The target is a DUF3168 domain-containing protein from Hyphomicrobiales.

Target sequence: MAGAEYELQKAMDTVLKADAALAGLVAGRIYDRVPPSAKYPYIQIGEGNAVSDRMDCLRSWTVYASIHVWSIDVGFGEAKRIMGAVDDCLDGAALQLETLRLIFCISYKSQVFRDADGLTSHGIVEFRAVIEKRTA

Starting minibinder: SILEEIKKDEELRPLGKYAIFILLRLEELEEEEPSEEEIEKAKKHIRIIIKAAKKDLGPEKFDEKKLKLFEKILKENGYEDFIEVVEEGYNSN

Co-folded model of the target and the binder:
């Protein structure tokens, strides 16, 4: 169970870091654990969770993962552009997992809001992936 | 319901899994008044899920009879407007 979440997050990290559009937008600032001195804008790979598949819980999981976008630009424009680029490279992507097999990965919800400081934009792109054990 | 009968049939259970994913996505779409952009994205996801089902199950387990069963499930749940999208996903490479 924890393995499916880990493998998905690692595959997402690899794809995000290789994407040319994101390189132009966040300059490689893609973090699992955000450093204290991180520069804006940046992407944070959020915690996910895995739920056993309702019909095939011994072999497959539905895995939820989130990608967080942080920006201090005026308005939501920069955050939304980065969220769009994240979506473009991950939604429906055939991600290569280490030991498991991805069935599909879709971006089913996204939202952006202003942080409590009134200055920071926080975008969240939420993914649902179905992952199963490879056939032996 | 058709879906409940499918869940009980060991041969059809893998098909039922994909029907559940499509119904879940459509329920999410309808939770708030969807924009045209949100509708088109949901259609994209339905096509992705159907393509994944075809690849996973193969032509022997996801033939045209099973496609018709999928369409009946959508109709039973009030989603007949998305039947054409399911057919598009099935007939695409």
């Amino acid at each position: 169970m924890a393995g499916a979440e880990y493998e998905l997050q690692k595959a997402m990290d690899t794809v995000l870091k290789a994407d040319a559009a994101l390189a132009g937008l966040v300059a490689g600032r893609i973090y699992d654990r955000v450093p204290p001195s991180a520069k804006y804008p940046y992407i944070q790979i959020g915690e996910g969770n895995a739920v056993s598949d309702r019909m095939d819980c011994l072999r497959s999981w539905t895995v939820y993962a989130s990608i967080h976008v942080w920006s201090i630009d005026v308005g939501f424009g920069e955050a939304k552009r980065i969220m769009g680029a994240v979506d473009d490279c991950l939604d429906g992507a055939a991600l290569q997992l280490e030991t498991l097999r991805l069935i599909f990965c879709i971006s089913y919800k996204s939202q952006v809001f202003r942080d409590a400081d009134g200055l920071t934009s926080h975008g969240i792109v939420e993914f649902r992936a179905v992952i199963e054990k490879r056939t032996a | 319901s058709i879906l409940e009968e499918i869940k009980k049939d060991e041969e059809l259970r893998p098909l039922g899994k994909y029907a559940i994913f499509i119904l879940l996505r459509l329920e999410e779409l309808e939770e708030e008044e969807p924009s045209e952009e949100e509708i088109e994205k949901a259609k994209k996801h339905i096509r992705i899920i159907i393509k994944a089902a075809k690849k996973d199950l193969g032509p022997e387990k996801f033939d045209e009879k099973k496609l018709k069963l999928f369409e009946k499930i959508l109709k039973e749940n009030g989603y007949e407007d998305f039947i054409e999208v399911v057919e598009e996903g099935y007939n695409s490479n």

All structures here are computer models of the binder with its target, and all outcomes are predictions drawn from them, not measurements.

Round 1 makes three swaps in the binder: Leu24Asp, His45Arg and Ile48Leu. Leu24, in helix 2, rests against the target's Arg128. In helix 3, His45 hydrogen bonds to the target's Asp91, and both it and Ile48 lie against Ile106. The variant is predicted to bind much more weakly. It cannot be placed reliably on the target, so there are no new contacts to interpret, and the starting design remains the parent sequence.

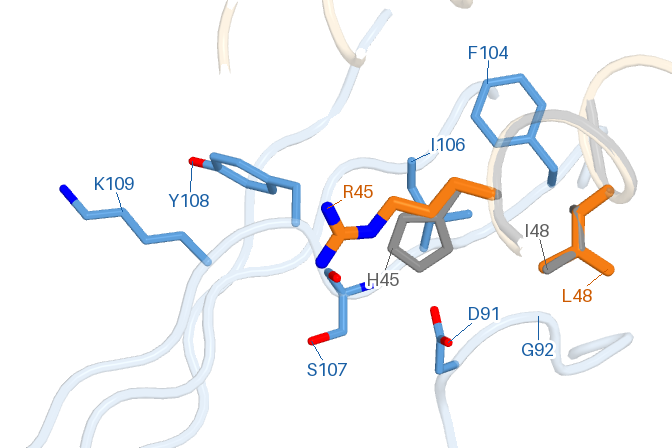
His45Arg and Ile48Leu, overlaid on the parent's pose near target Asp91, Phe104 and Ile106, with old side chains gray, new ones orange and target residues blue. Only one of the repeated predictions is pictured each time, with dashes for its possible hydrogen bonds; the description keeps to bonds found in a majority of the models.

Round 2 tries Ala19Phe, Phe21Ile and Asp56Glu. Ala19 has no lasting target contact, Phe21 sits on the target's Phe104 and Val130, and Asp56 pairs with its Arg101. This is predicted to improve binding, and all three swaps carry forward. Phe19 stays off the interface, Ile21 keeps Phe104, and Glu56 retains the salt bridge while reaching Ile103. The binder's Tyr18 and Ile48 now also meet Phe104, and its Lys17 hydrogen bonds to Ser60. The smaller residue at 21 may let its neighbors close around the target's ring, though no swap is tested alone.

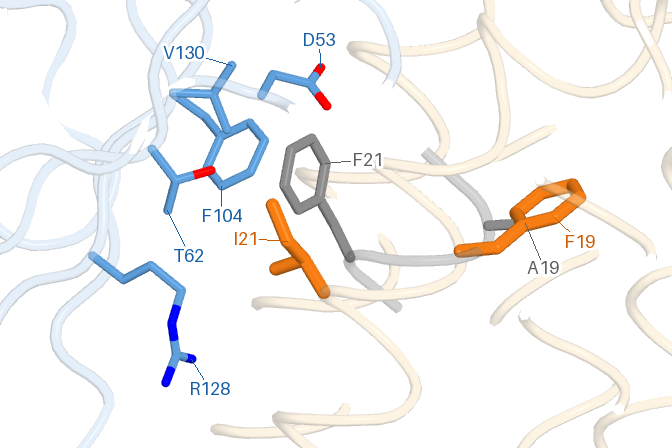
Phe21Ile and Ala19Phe, with target Phe104, Arg128 and Val130.

Round 3 combines Arg13Val, Arg25Tyr, Glu32Trp and His45Ser. Arg13 grazes the target's Met55, Arg25 lies on Tyr108, Glu32 is in a loop without steady contacts, and His45 bridges Asp91 and Ile106. Binding is predicted to weaken sharply. Tyr25 and Ser45 only brush the target, and the binder's Leu24 loses Arg128. Serine is probably too short to do both of histidine's jobs.

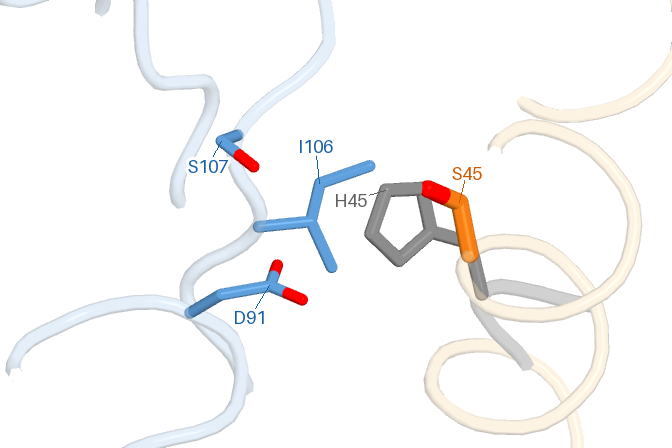
His45Ser, with target Asp91, Ile106 and Ser107.

Round 4 brings Lys7Tyr, Ile21Leu and Ile48Phe. Lys7, in helix 1, touches the target's Met55, while both isoleucines contact Phe104. The set is predicted to be strongly deleterious, and no dependable binding mode emerges. Both isoleucine replacements are hydrophobic, so shape may matter here as well as greasiness.

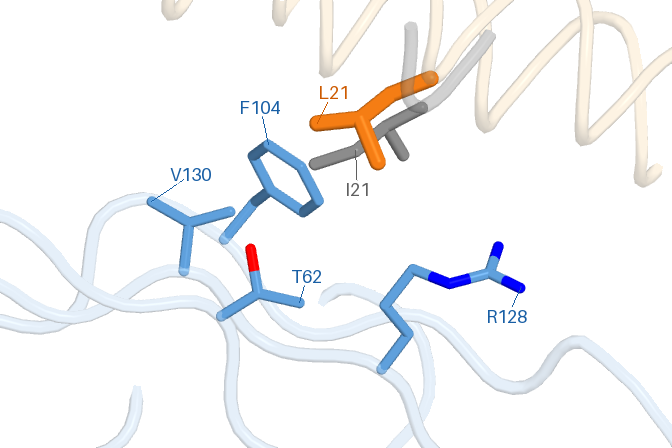
Ile21Leu, with target Thr62, Phe104 and Val130.

In round 5 the swaps are Ile6Leu, Lys17Pro, Leu24Phe and Glu56Arg. Ile6 skims the target's Met55, Lys17 bonds to Asp53 and Ser60, Leu24 touches Arg128, and Glu56 pairs with Arg101 while sitting near Glu132. The result is predicted to bind more weakly. Leu6 settles onto Met55, but Pro17 loses the polar bonds and Phe24 hardly reaches Arg128. Arg56 gains a salt bridge to Glu132 while facing Arg101, apparently trading one repulsion for another.

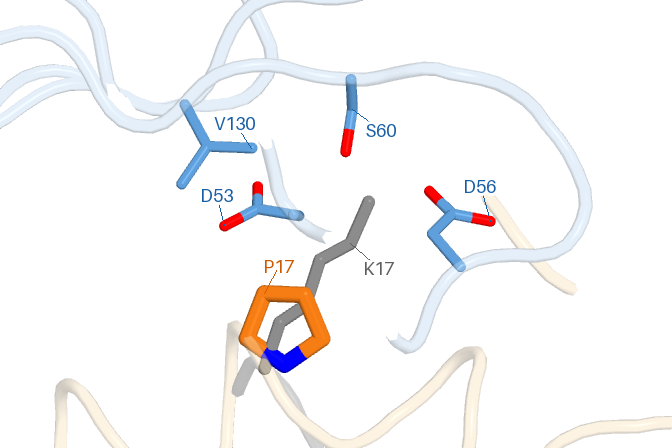
Lys17Pro, with target Asp53 and Ser60.

Round 6 tests Lys17Arg, Ile21Lys and Glu56Asp, altering the residues that meet the target's Asp53 and Ser60, Phe104, and Arg101 and Ile103, respectively. It is predicted to impair binding severely. Arg17 turns to Glu132, Lys21 bonds to Asp53 and Thr62, and Asp56 keeps Arg101 but not Ile103. The binder's Tyr18 and Ile48 both leave Phe104, suggesting that the new polar bonds do not repay the lost hydrophobic packing.

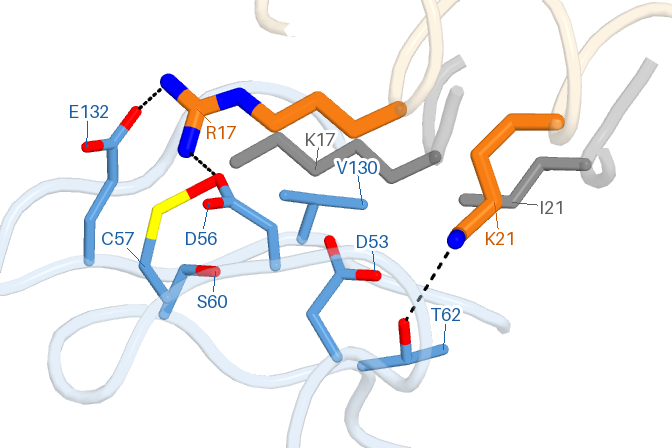
Lys17Arg and Ile21Lys, with target Asp53, Thr62 and Glu132.

Round 7 introduces Leu24Arg, Glu28Ile and Ile48Leu. Leu24 and Glu28 both engage the target's Arg128, the latter through a salt bridge, and Ile48 covers Phe104 and Ile106. Much weaker binding is predicted, with no trustworthy placement. Removing an acid and adding a positive charge beside the target's arginine is a plausible cause.

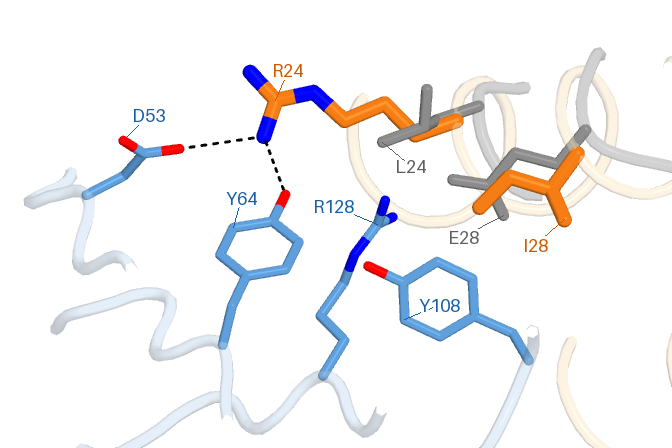
Leu24Arg and Glu28Ile, with target Tyr108 and Arg128.

For round 8, Lys17His, Ile21Arg and His45Leu replace the binder's links to target Asp53 and Ser60, to Phe104, and to Asp91 and Ile106. They are predicted to weaken binding greatly, and the arrangement of the complex is uncertain. Leucine cannot make histidine's hydrogen bond, and arginine brings charge to a hydrophobic patch, so either could contribute.

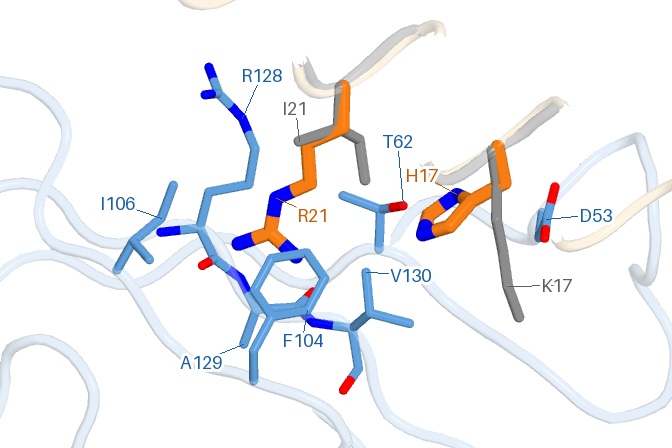
Lys17His and Ile21Arg, overlaid on the parent's pose near target Asp53 and Phe104.

Round 9 makes Ile6Tyr, Tyr18Leu and Lys41Ser. Ile6 is marginal to the target's Met55, Tyr18 leans on Phe104, and Lys41 forms a salt bridge to Asp87 and a hydrogen bond to Ser107. The combination is predicted to be highly deleterious. The model finds no convincing fit, perhaps because serine has neither lysine's reach nor its charge.

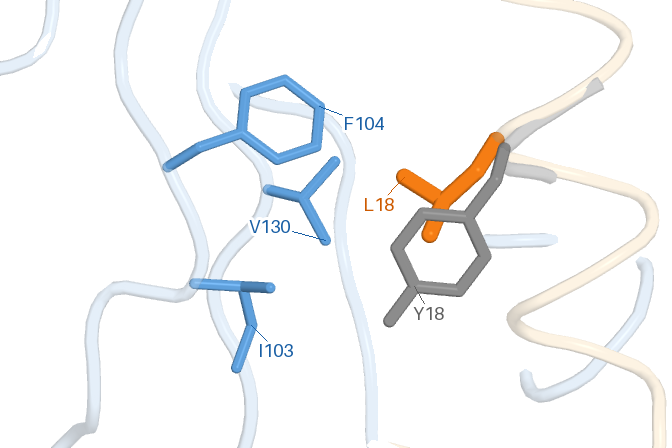
Tyr18Leu, overlaid on the parent's pose near target Ile103, Phe104 and Val130.

Round 10 carries Lys7His, Arg25Ala, Glu28Asp and Ile49Tyr. Lys7 contacts the target's Met55, Arg25 and Glu28 lie against Tyr108, Glu28 also pairs with Arg128, and Ile49 meets Phe104. This variant is predicted to bind far more weakly and lacks a reliable orientation. Shorter side chains might uncover Tyr108, while tyrosine might crowd Phe104.

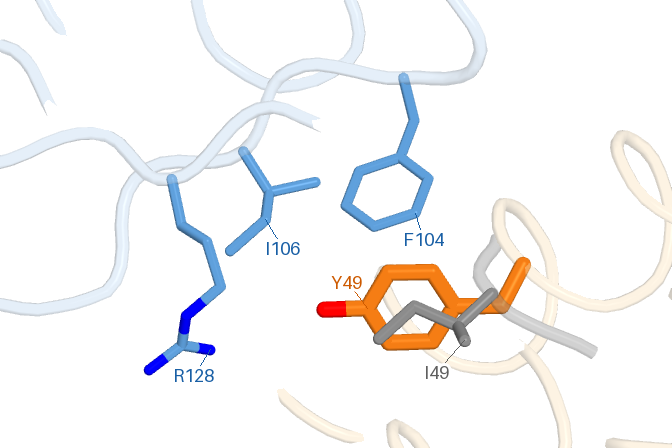
Ile49Tyr, with target Phe104, Ile106 and Arg128.

Round 11 consists of Arg13Met, Glu32Asn and Ala52Ile. Arg13 lightly touches the target's Met55, Glu32 has no steady partner, and Ala52 just reaches Ile103 and Phe104. The swaps are predicted to impair binding badly, leaving the docking unresolved. Such light contacts do not explain the loss, although position 52 may lack room for isoleucine.

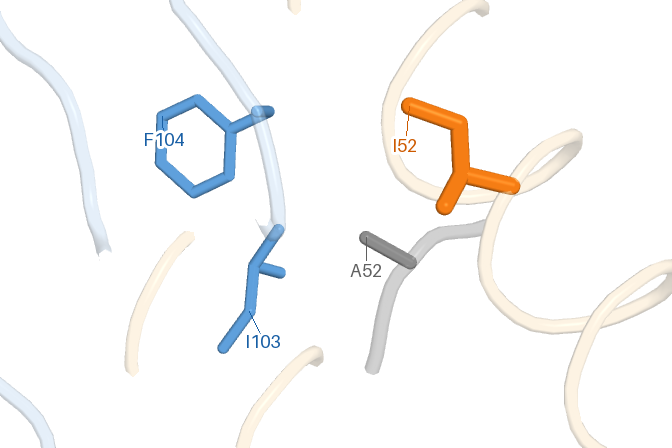
Ala52Ile, with target Ile103 and Phe104.

Round 12 applies Gly16Leu, Ile21Arg, Leu24Gln and Glu56Gln. Gly16 grazes the target's Met55, and the others contact Phe104, Arg128 and Arg101, in that order. Binding is predicted to be much weaker. The binder shifts, with Leu16 reaching Cys57 and Arg21 bonding to Asp53 and Thr62. Gln24 loses contact, Gln56 cannot form the salt bridge, and the binder's Arg25 leaves Tyr108. The gains seem to come at the expense of established contacts.

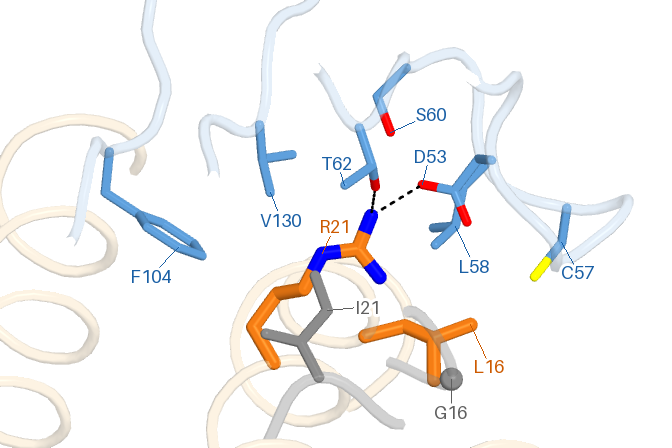
Ile21Arg and Gly16Leu, with target Asp53, Cys57, Thr62 and Phe104.

Round 13 tries Lys17Asn, Ala42Val and Lys44Arg. Lys17 bonds to the target's Asp53 and Ser60, Ala42 makes no lasting contact, and Lys44 pairs with Asp91. The variant is predicted to bind more tightly and becomes the parent sequence. Asn17 merely brushes Met55, Val42 stays off the target, and Arg44 keeps the salt bridge. The binder's Arg25 gains Ile106 but nears the like-charged Arg128, and Lys7 leaves Met55. The contacts offer no clear explanation, though they suggest Lys17's bonds are dispensable.

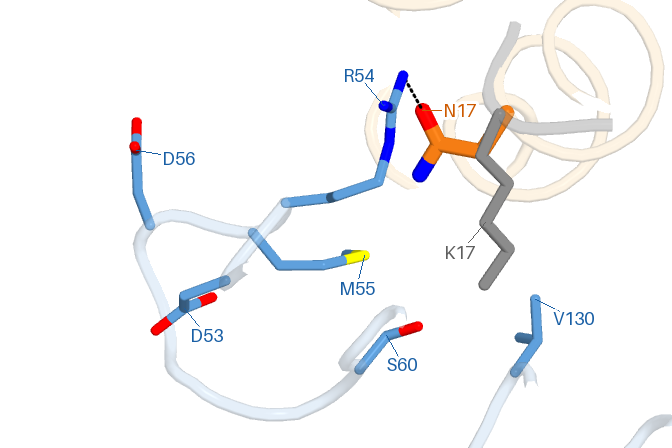
Lys17Asn, with target Asp53, Met55 and Ser60.

Round 14 combines Glu10Pro, Pro14Lys, Asn77Lys and Gly89Ala. Glu10 skims the target's Cys57, and the rest have no steady contacts. These swaps are predicted to strengthen binding, and all are kept. Pro10 rests on the target's Leu58, Lys14 forms a salt bridge with Glu132, and Asn17 now hydrogen bonds to Thr62. Helix 2 thus appears better anchored near its start. Lys77 and Ala89 remain off the interface, so any contribution from them is presumably indirect.

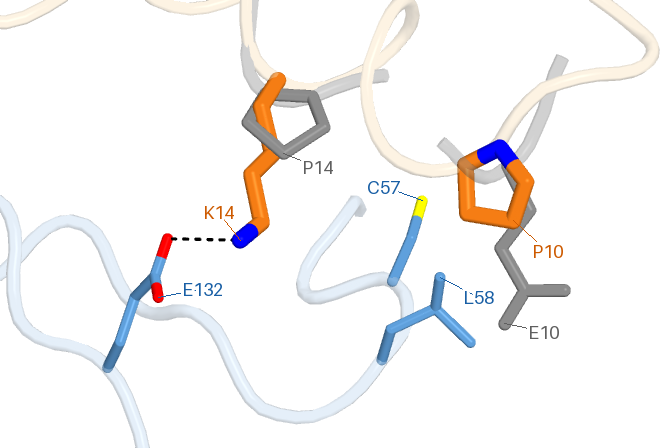
Pro14Lys and Glu10Pro, with target Cys57, Leu58 and Glu132.

Round 15 makes Ile21Phe, Leu24His and Arg25Phe along helix 2. Ile21 touches the target's Phe104 and Arg128, Leu24 touches Arg128, and Arg25 spans Ile106 and Tyr108. The trio is predicted to be very deleterious, with no credible docked structure. The starting design accommodates Phe21, so the trouble may lie in the other swaps or in clustering three rings.

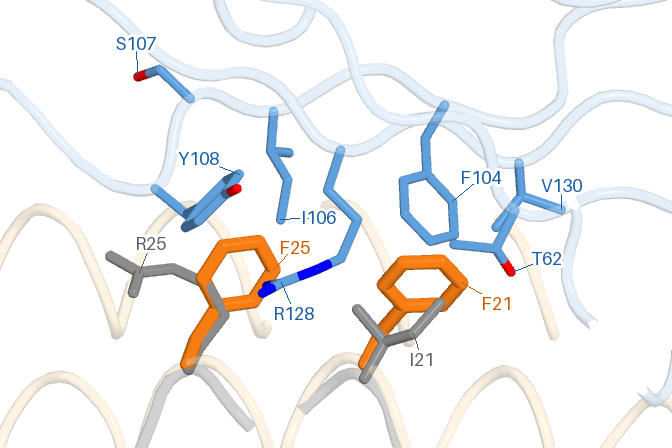
Ile21Phe and Arg25Phe, overlaid on the parent's pose near target Phe104, Tyr108 and Arg128.

Round 16 tests Lys14Arg, Ile21Tyr and Glu28Tyr. Lys14 and Glu28 form salt bridges with the target's Glu132 and Arg128, and Ile21 sits against Phe104. This is predicted to weaken binding substantially. Both salt bridges disappear, which likely accounts for much of the loss. Tyr21 keeps Phe104 and hydrogen bonds to Thr62, but the binder's Asn17 loses its own bond there.

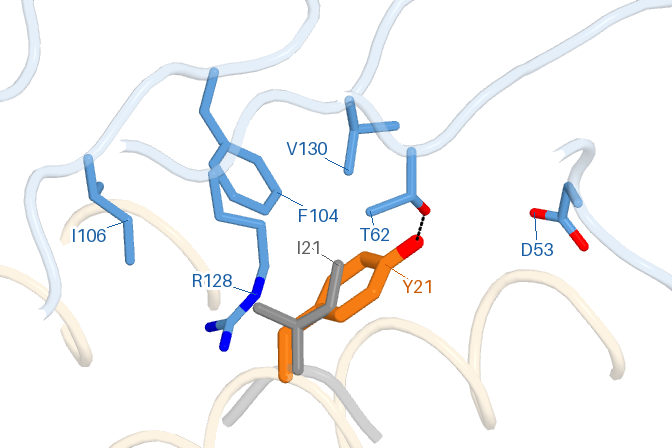
Ile21Tyr, with target Thr62, Phe104 and Val130.

Round 17 brings Asn17Gln, Lys41Tyr and Ile49Leu. Asn17 bonds to the target's Thr62, Lys41 to Asp87 and Ser107, and Ile49 lies on Phe104. The design is predicted to bind much more weakly, and its position is poorly defined. Losing the charge opposite Asp87 is one suspect, but the two conservative swaps cannot be cleared.

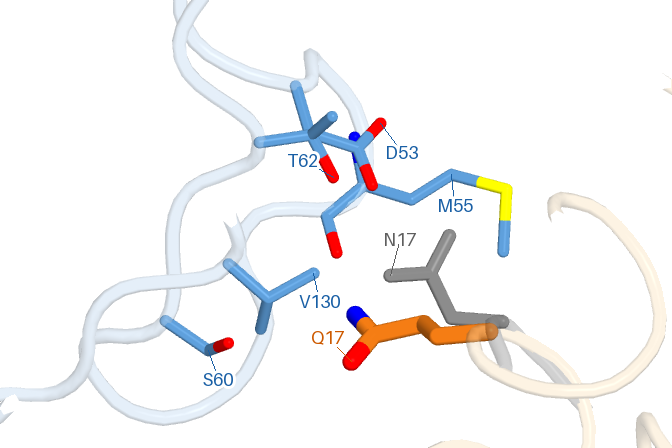
Asn17Gln, overlaid on the parent's pose near target Asp53, Ser60 and Thr62.

Round 18 uses Asn17Val, Tyr18Arg and Lys41Arg, at positions that contact the target's Thr62, Phe104, and Asp87 and Ser107, respectively. It is predicted to impair binding heavily. Arg41 keeps lysine's bonds and adds Asp91, Arg18 leaves Phe104 for Glu132, and Val17 trades its hydrogen bond for contact with Met55. Extra salt bridges again seem a poor exchange for covering Phe104.

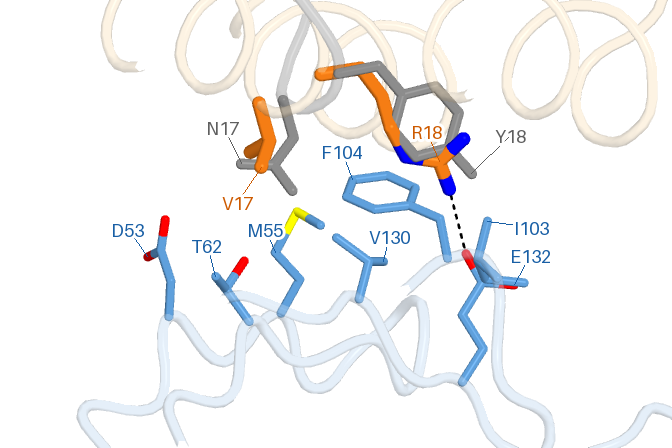
Tyr18Arg and Asn17Val, with target Met55, Thr62, Phe104 and Glu132.

Round 19 makes Pro10Lys, Asn17Glu, Arg25Leu and His45Asn. Pro10 touches the target's Leu58, Asn17 bonds to Thr62, Arg25 covers Ile106 and Tyr108, and His45 holds Asp91 and Ile106. Far weaker binding is predicted. Leu25 preserves arginine's contacts, but Lys10 hardly reaches Leu58, Glu17 moves to Arg54, and Asn45 bonds to the Ser107 backbone instead of Asp91. The binder's Ile21, Leu24 and Glu28 lose Phe104, Arg128 and Tyr108, respectively, which suggests that helix 2 has loosened.

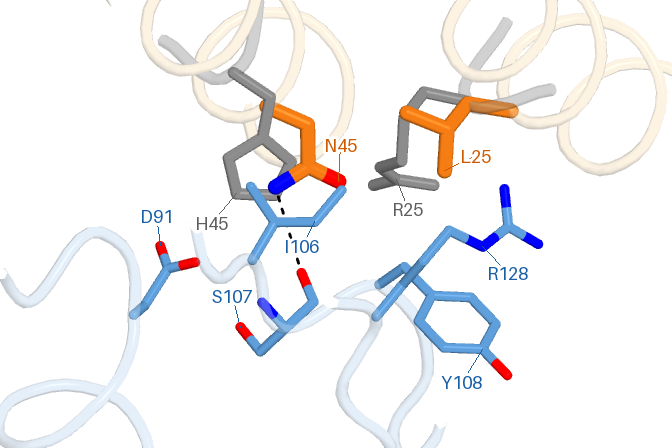
His45Asn and Arg25Leu, with target Asp91, Ile106, Ser107 and Tyr108.

The best design is the round 14 variant, which also carries the swaps from rounds 2 and 13. It is predicted to bind far more tightly than the start, with a confidently modeled interface.

Final sequence: SILEEIKKDPELRKLGNYFIIILLRLEELEEEEPSEEEIEKVKRHIRIIIKAAKKELGPEKFDEKKLKLFEKILKEKGYEDFIEVVEEAYNSN

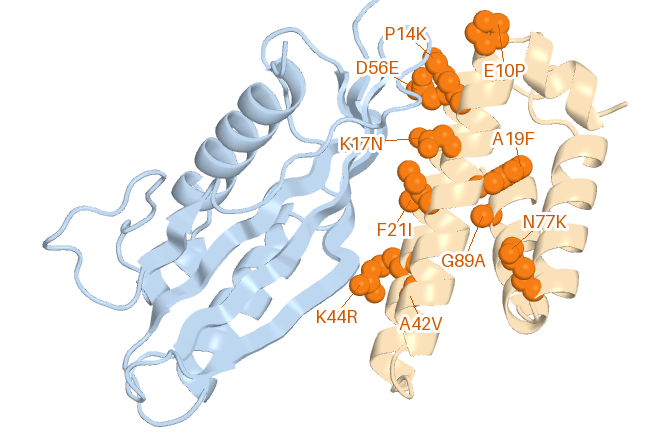
The final complex, with the target pale blue, the binder pale orange and side chains that differ from the start as orange spheres.

For this target, the predictions favor a hydrophobic center around its Phe104, supplied by the binder's Tyr18, Ile21, Ile48 and Ile49 on helices 2 and 3. Beside that, the binder's Leu24 and Arg25 lie against the target's Arg128, Ile106 and Tyr108, and His45 combines packing on Ile106 with a hydrogen bond to Asp91.

Around the edge they favor matched charges: positive side chains at binder positions 14, 41 and 44 for the target's Glu132, Asp87 and Asp91, and glutamates at 28 and 56 for its Arg128 and Arg101. The binder's Pro10 adds a nonpolar contact with Leu58, and Asn17 a hydrogen bond to Thr62.

The predictions disfavor charged residues at binder positions 18 and 21, even when these make new salt bridges, and variants that give up the edge charges or replace Leu24 or His45. Variants with leucine in place of a central isoleucine also fare poorly. Since every round changes several residues at once, these preferences are inferred from combinations rather than established for single swaps.